User: I have a nanobody designed against a DUF302 domain-containing protein from Methylovirgula sp. 4M-Z18. How does it sit?

Target: MTREIAMPFDGVIDAVSDALATKGFEIIASIDVQALMKNRVGAVIKPHTVLFACNPHLVWRALQIEGKVGPLLPINVIVREKQGEYIEIAIADPVSNECDIDDIRLRNVATGVRRLLEEVLNQLCPEETPHT

Starting design: QVQLVESGGGSVQAGGSLRLSCAASGSILIFDSMGWYRQAPGKQRELVAAIKSTGRTNYADFVKGRFTISRDNAKNTVYLQMNSLKPEDTAVYYCKATESYGPYIKIYEYYWGQGTQVTVSS

Here is the predicted structure of the unmutated complex.
């Protein structure tokens, strides 16, 4: 699930984090890939961050069903700068691996997580509103 | 250990105001984020407001315009000014603080208070 937005990279990281929080997601870890590449190999790349998120209530619900978290922990959110100062936001779809989700109750939890993540992306790409 | 202590909860009539406070102890570092969540009976805990050490704020849609979050970084304290209270604001309000560790690979730690009851009568 992917969106592009024309705004500063640090502003997008903040906006993604805020939108995730309003839908019950927490960021548990992150990797600053730009800084890591510079430090480890001396490479210069455009801004690129991986966020690892989860919704703890929905993870707990999944644990009660199967005793394992599966595709719900972590949810990978990739934020990277592309050409022309467009920022890409890519979120992993927790339902895309249907072979690993046999229980209808767990599939319903994963579908609910996907729906919340779609709402996050829709918040980040609202309809343009004229400044009043 | 990090401890968060809420205060300022209580009962008010609809349209009234309350000011919540949360003081953190047990950490010498300024938290990356502090904020407030609430939980009504039978519902999941939900974000009310958060504020970063930079002063950047995040409000839930249901709160916009009625509540104001602020923080005092020197005291590791966060405040929630709650105005125009409605009966649906009745809940236990929890303080939350966030720390992160690491320069390139960050791990985030979350701390919770014990909660303070807010009751709004019609």

Advisor: Its CDR3 runs along a target strand, with binder Y104, K106 and Y108 making backbone hydrogen bonds to target D32, S30 and I28. Binder I105 rests against target I31, and binder K96 and Y110 meet target E26. In CDR2, K52, R56 and N58 face the acidic D14 and D18 of a target helix. Framework Q44 touches target H57, and framework L47 touches target A21 and T22.

Numbering is sequential along each chain, not an antibody scheme. Every structure and binding outcome here comes from computation, not experiment.

User: What's binder substitution S100A likely to do to binding?

Advisor: Likely nothing. Neither serine nor alanine keeps in contact with the target at this CDR3 position. The starting design remains the baseline, the design each round has to beat.

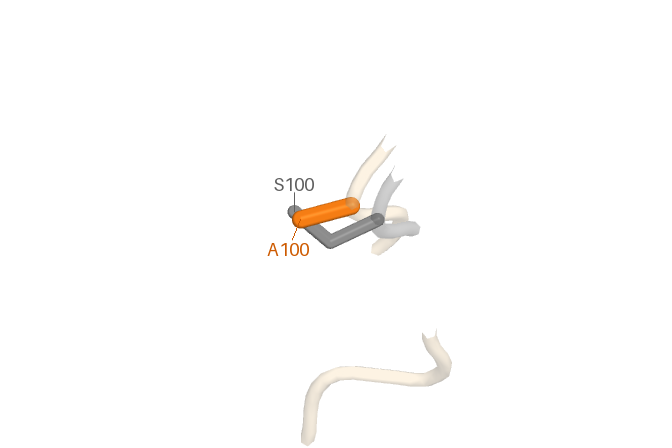
S100A has no target residue near enough to draw; close-ups show old side chains gray, new ones orange and target residues blue. These views use one predicted model apiece and draw its polar contacts as dashes; the discussion ignores those that don't recur across predictions.

User: Evaluate Y104K against the baseline.

Advisor: It probably underperforms by a wide margin. The tyrosine lies against A35, L36 and N39 on a target helix and hydrogen-bonds to N39. With lysine, the binder cannot be placed reliably, suggesting that a flexible, charged chain is a poor stand-in for the ring.

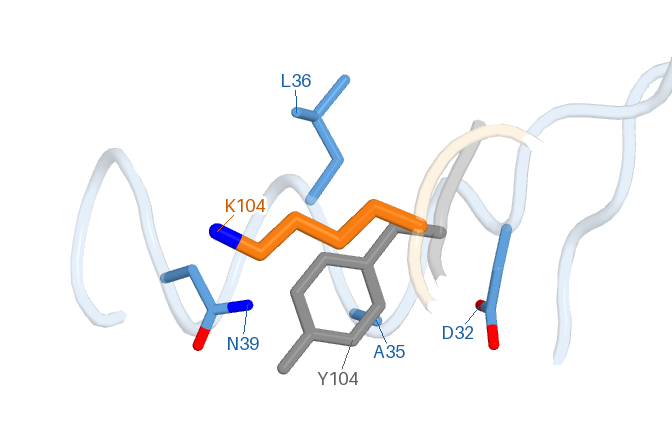
Y104K with target D32, A35, L36 and N39.

User: What's the binding verdict on N58R?

Advisor: Unfavorable: weaker predicted binding. Asparagine hydrogen-bonds to the backbone of target D18, and arginine trades that for a salt bridge to its side chain. Meanwhile, binder R56 loses its own D18 bridge and its packing against D14, and binder K96 loses its bridge to target E26. The arginines may be competing for D18.

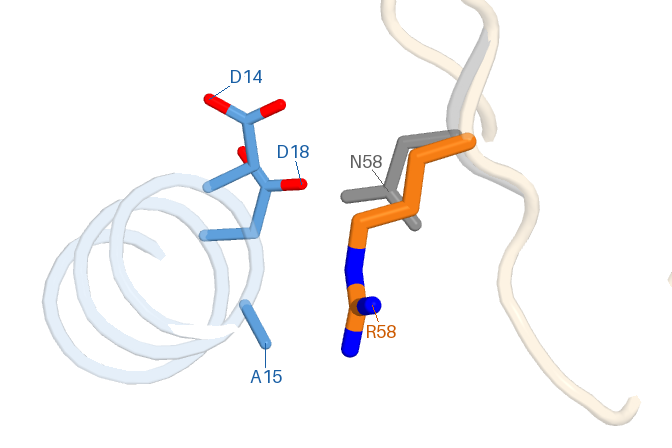
N58R with target D14, A15 and D18, the old binder overlaid on the new pose.

User: Does I105M disrupt association with the target?

Advisor: Yes, it is predicted to disrupt it severely. Isoleucine sits against target I31, while the methionine variant has no dependable placement. Both are hydrophobic, so the compact, branched shape may be what matters.

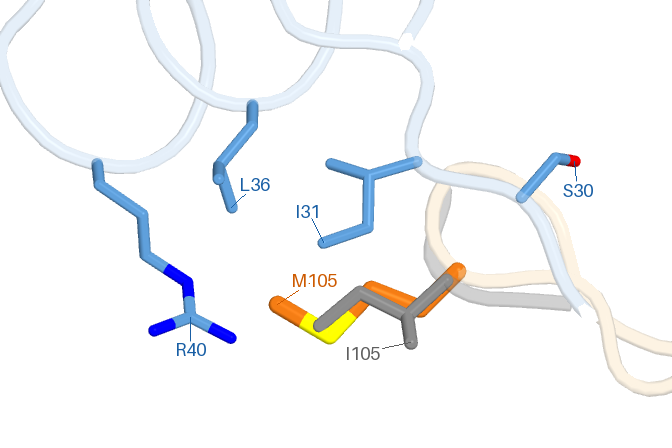
I105M with target S30, I31, L36 and R40.

User: Pick the word for binding with R56D, N58Y and K96D together: stronger or weaker?

Advisor: Far weaker, by prediction. In the baseline, binder R56 forms salt bridges with target D14 and D18, binder N58 bonds to D18, and binder K96 pairs with target E26. No credible complex emerges for the variant. Acids facing acids plausibly repel, but no single substitution can be blamed.

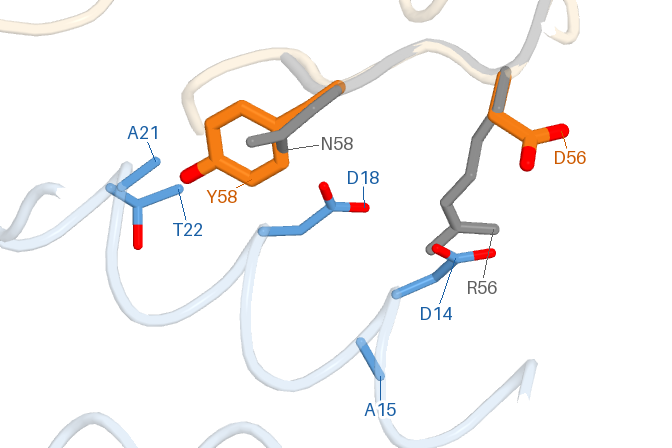
R56D and N58Y with target D14, A15, D18, A21 and T22, the variant overlaid on the earlier pose.

User: Is K52R something I'd regret ordering, binding-wise?

Advisor: No, it is expected to improve binding. Lysine forms a salt bridge only with target D14. Arginine, with its broad charged tip, lies against D14 and bridges both D14 and D18, while binder R56 gains contact with target A15. K52R joins the baseline.

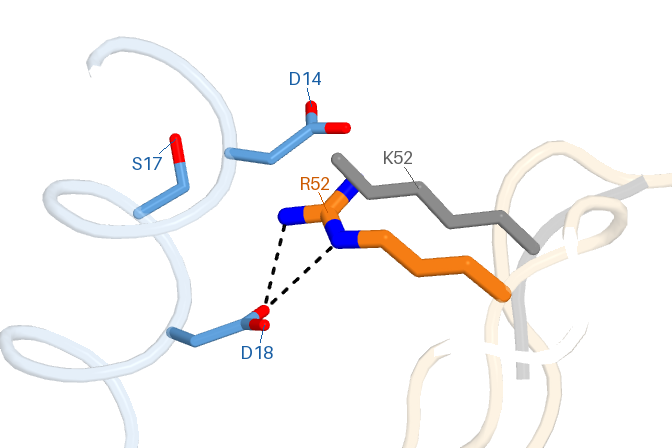
K52R with target D14, S17 and D18.

User: What's I105V likely to do?

Advisor: Likely nothing to binding. In the current baseline, isoleucine only grazes target S30 and L36, whereas valine rests against target I31. The smaller branched side chain seems tolerated, but the baseline stays.

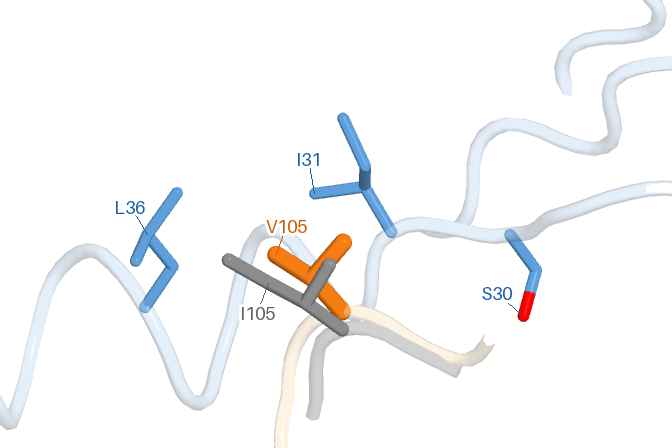
I105V with target S30, I31 and L36.

User: How does R52A compare with the baseline?

Advisor: It probably falls far short. Alanine cannot form arginine's salt bridges to target D14 and D18, and the binder's position becomes uncertain. A positive charge here appears to anchor CDR2.

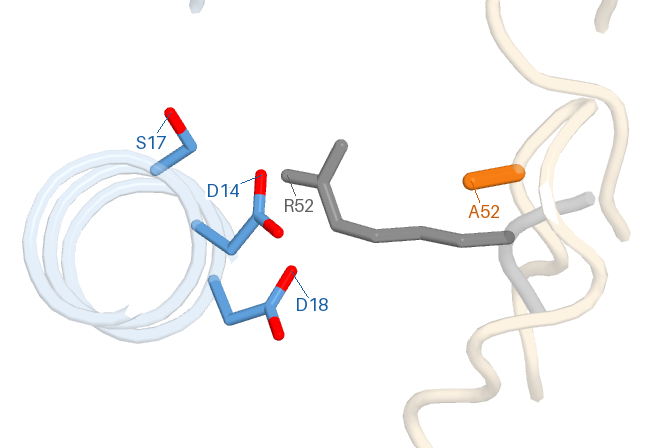
R52A with target D14, S17 and D18.

User: What's the verdict on Y101S, I105V and Y110N together?

Advisor: Favorable: stronger modelled binding. In CDR3, position 101 has no lasting target contact before or after, and V105 again meets target I31. Binder Y110 lies against target E26 and bonds to the backbone of target I27, while N110 hydrogen-bonds to E26 instead. I105V alone is neutral, but this round cannot apportion the credit. All three enter the baseline.

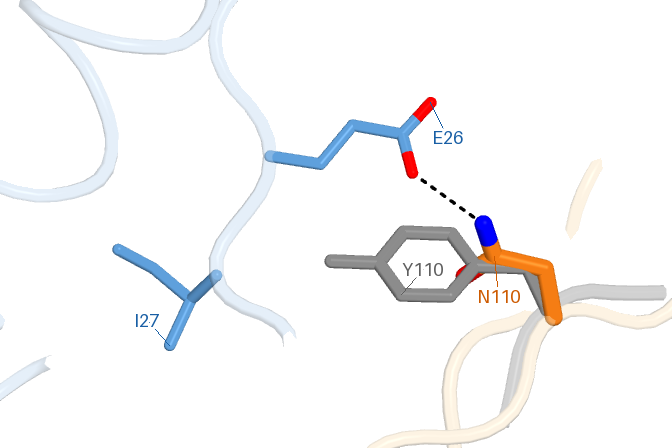
Y110N with target E26 and I27.

User: Does V105E disrupt association?

Advisor: Yes, the predicted loss is large. Glutamate gains a salt bridge to target R40 but gives up valine's contact with target I31. The new pairing apparently cannot pay for putting a charge in a hydrophobic spot.

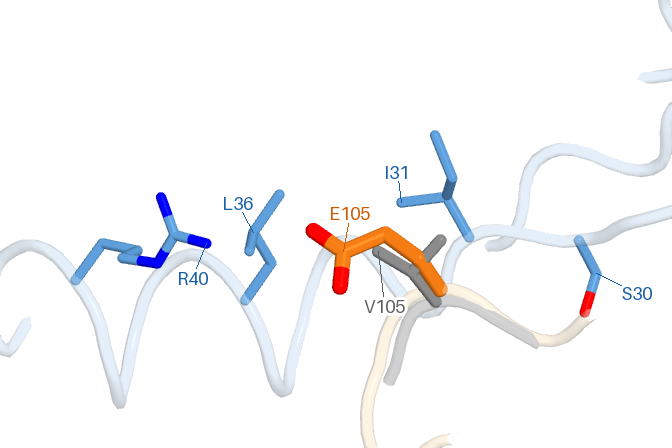
V105E with target S30, I31, L36 and R40.

User: Stronger or weaker with P103G?

Advisor: Stronger, as computed. Neither residue holds a target contact, so contacts don't explain it. Glycine's flexibility might help CDR3 settle against the target. P103G is carried forward.

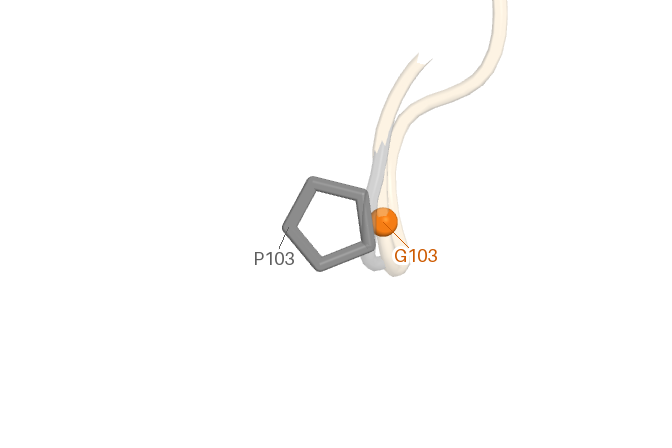
P103G, with no target residue close enough to draw.

User: Would I regret ordering E109A?

Advisor: Probably; predicted binding gets worse. This CDR3 position has no stable target contact with either side chain, so the cause is unclear. The baseline keeps E109.

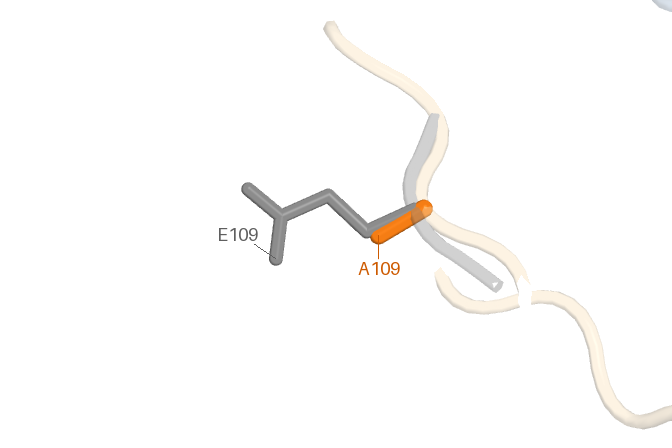
E109A, with no target residue in drawing range.

User: What's L29S likely to do to binding?

Advisor: Likely nothing. This is the binder's CDR1, where neither leucine nor serine steadily engages the target. The baseline keeps leucine.

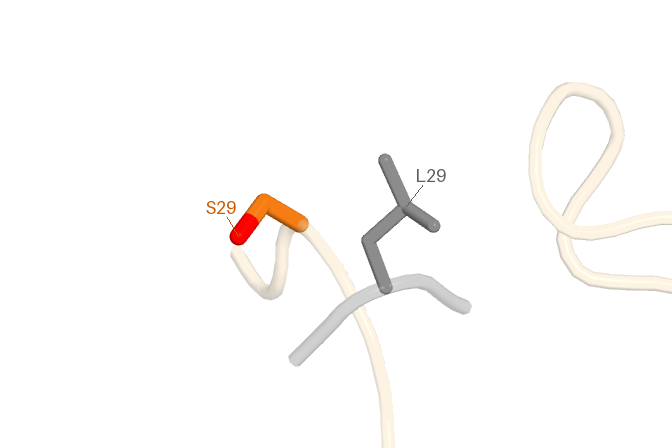
L29S, the old binder overlaid on the new pose, with no target residue near enough to draw.

User: Evaluate R56K against the baseline.

Advisor: It probably underperforms. Arginine lies against target D14 and bridges to D18, whereas lysine merely brushes D14. The charge is the same, so arginine's reach and shape seem to count. R56 stays.

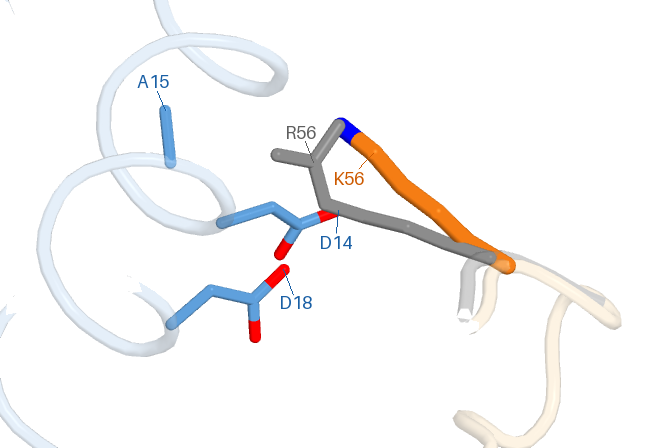
R56K with target D14, A15 and D18.

User: What's the verdict on R56N, Y59D and Y108G together?

Advisor: Unfavorable: much weaker predicted binding. The substitutions remove the arginine that bridges to target D18, a CDR2 tyrosine that skims target T22, and the Y108 side chain, which covers target I27, I28 and A29 and hydrogen-bonds to S30. The variant has no trustworthy placement. Losing the charge or the Y108 ring could each be costly, but their effects aren't separated.

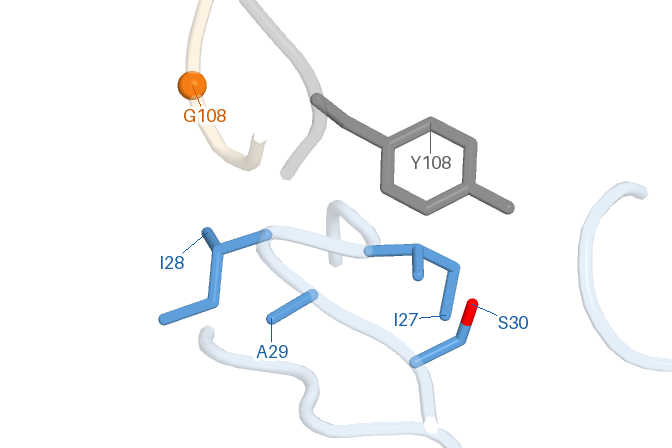
Y108G with target I27, I28, A29 and S30, the variant overlaid on the earlier pose.

User: Does going back with R52K disrupt association?

Advisor: No, modelled association is about the same. In this baseline lysine bridges both target D14 and D18, whereas in the starting design it reaches only D14. Engaging both may matter more than which basic residue does it. R52 stays.

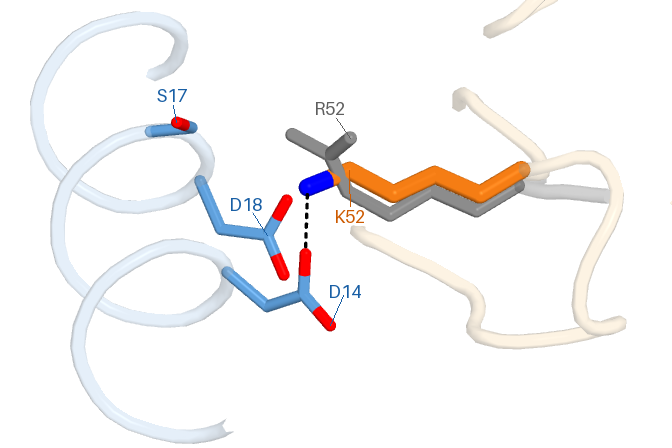
R52K with target D14, S17 and D18.

User: Stronger or weaker with Y104F?

Advisor: Neither; predicted binding is about equal. Phenylalanine keeps the backbone bond to target D32 and the contacts with A35, L36 and N39, losing only the hydrogen bond to N39. Taken with Y104K, this suggests that the ring matters and the hydroxyl is dispensable. The baseline is unchanged.

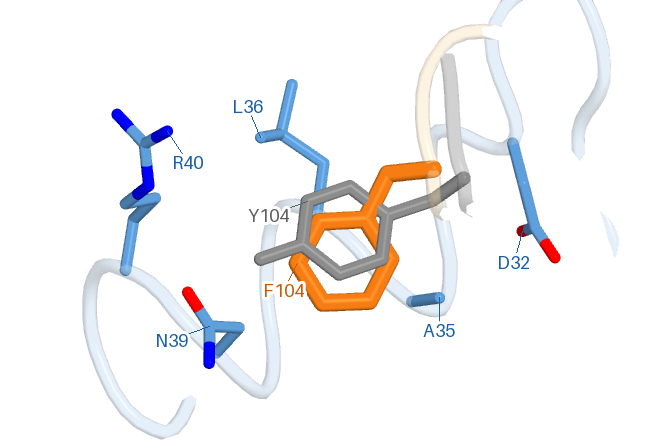
Y104F with target D32, A35, L36, N39 and R40.

User: Would I regret ordering T98V, E99Y and E109A together?

Advisor: Not really; expected binding is unchanged, and the baseline stays. None of these CDR3 positions maintains a target contact before or after. E109A alone is worse, so the other substitutions may offset it, though the contacts don't show how.

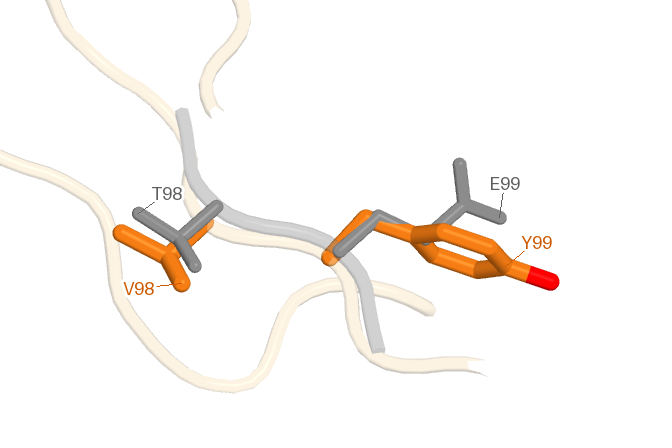
T98V and E99Y, with no target residue close enough to draw.

User: Which design comes out best overall?

Advisor: The one carrying K52R, Y101S, P103G, I105V and Y110N. It is predicted to bind far better than the start, and its interface is modelled with confidence.

Final design: QVQLVESGGGSVQAGGSLRLSCAASGSILIFDSMGWYRQAPGKQRELVAAIRSTGRTNYADFVKGRFTISRDNAKNTVYLQMNSLKPEDTAVYYCKATESSGGYVKIYENYWGQGTQVTVSS

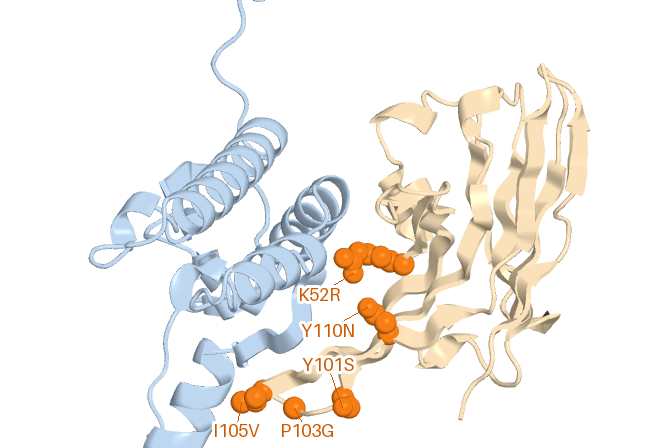
The whole final complex, target pale blue and binder pale orange, with side chains that differ from the start as orange spheres.

User: So what does this target want from a binder?

Advisor: The predictions favor basic CDR2 side chains facing target D14 and D18. That means arginine at binder 56, and arginine at 52, or lysine where it reaches both acids. Beside them, asparagine does better at 58 than another arginine.

They also favor a CDR3 that pairs its backbone with the target strand through positions 104, 106 and 108, with an aromatic ring at 104 and valine or isoleucine at 105. Y108 covers the strand and N110 bonds to target E26, though neither position is changed alone. Glycine is preferred to proline at binder 103, despite making no steady contact.

On the same evidence, avoid alanine at binder 52, lysine at 104, methionine or glutamate at 105, and E109A alone. Also avoid combinations that point acids at the target's acids or strip away both R56 and the Y108 ring.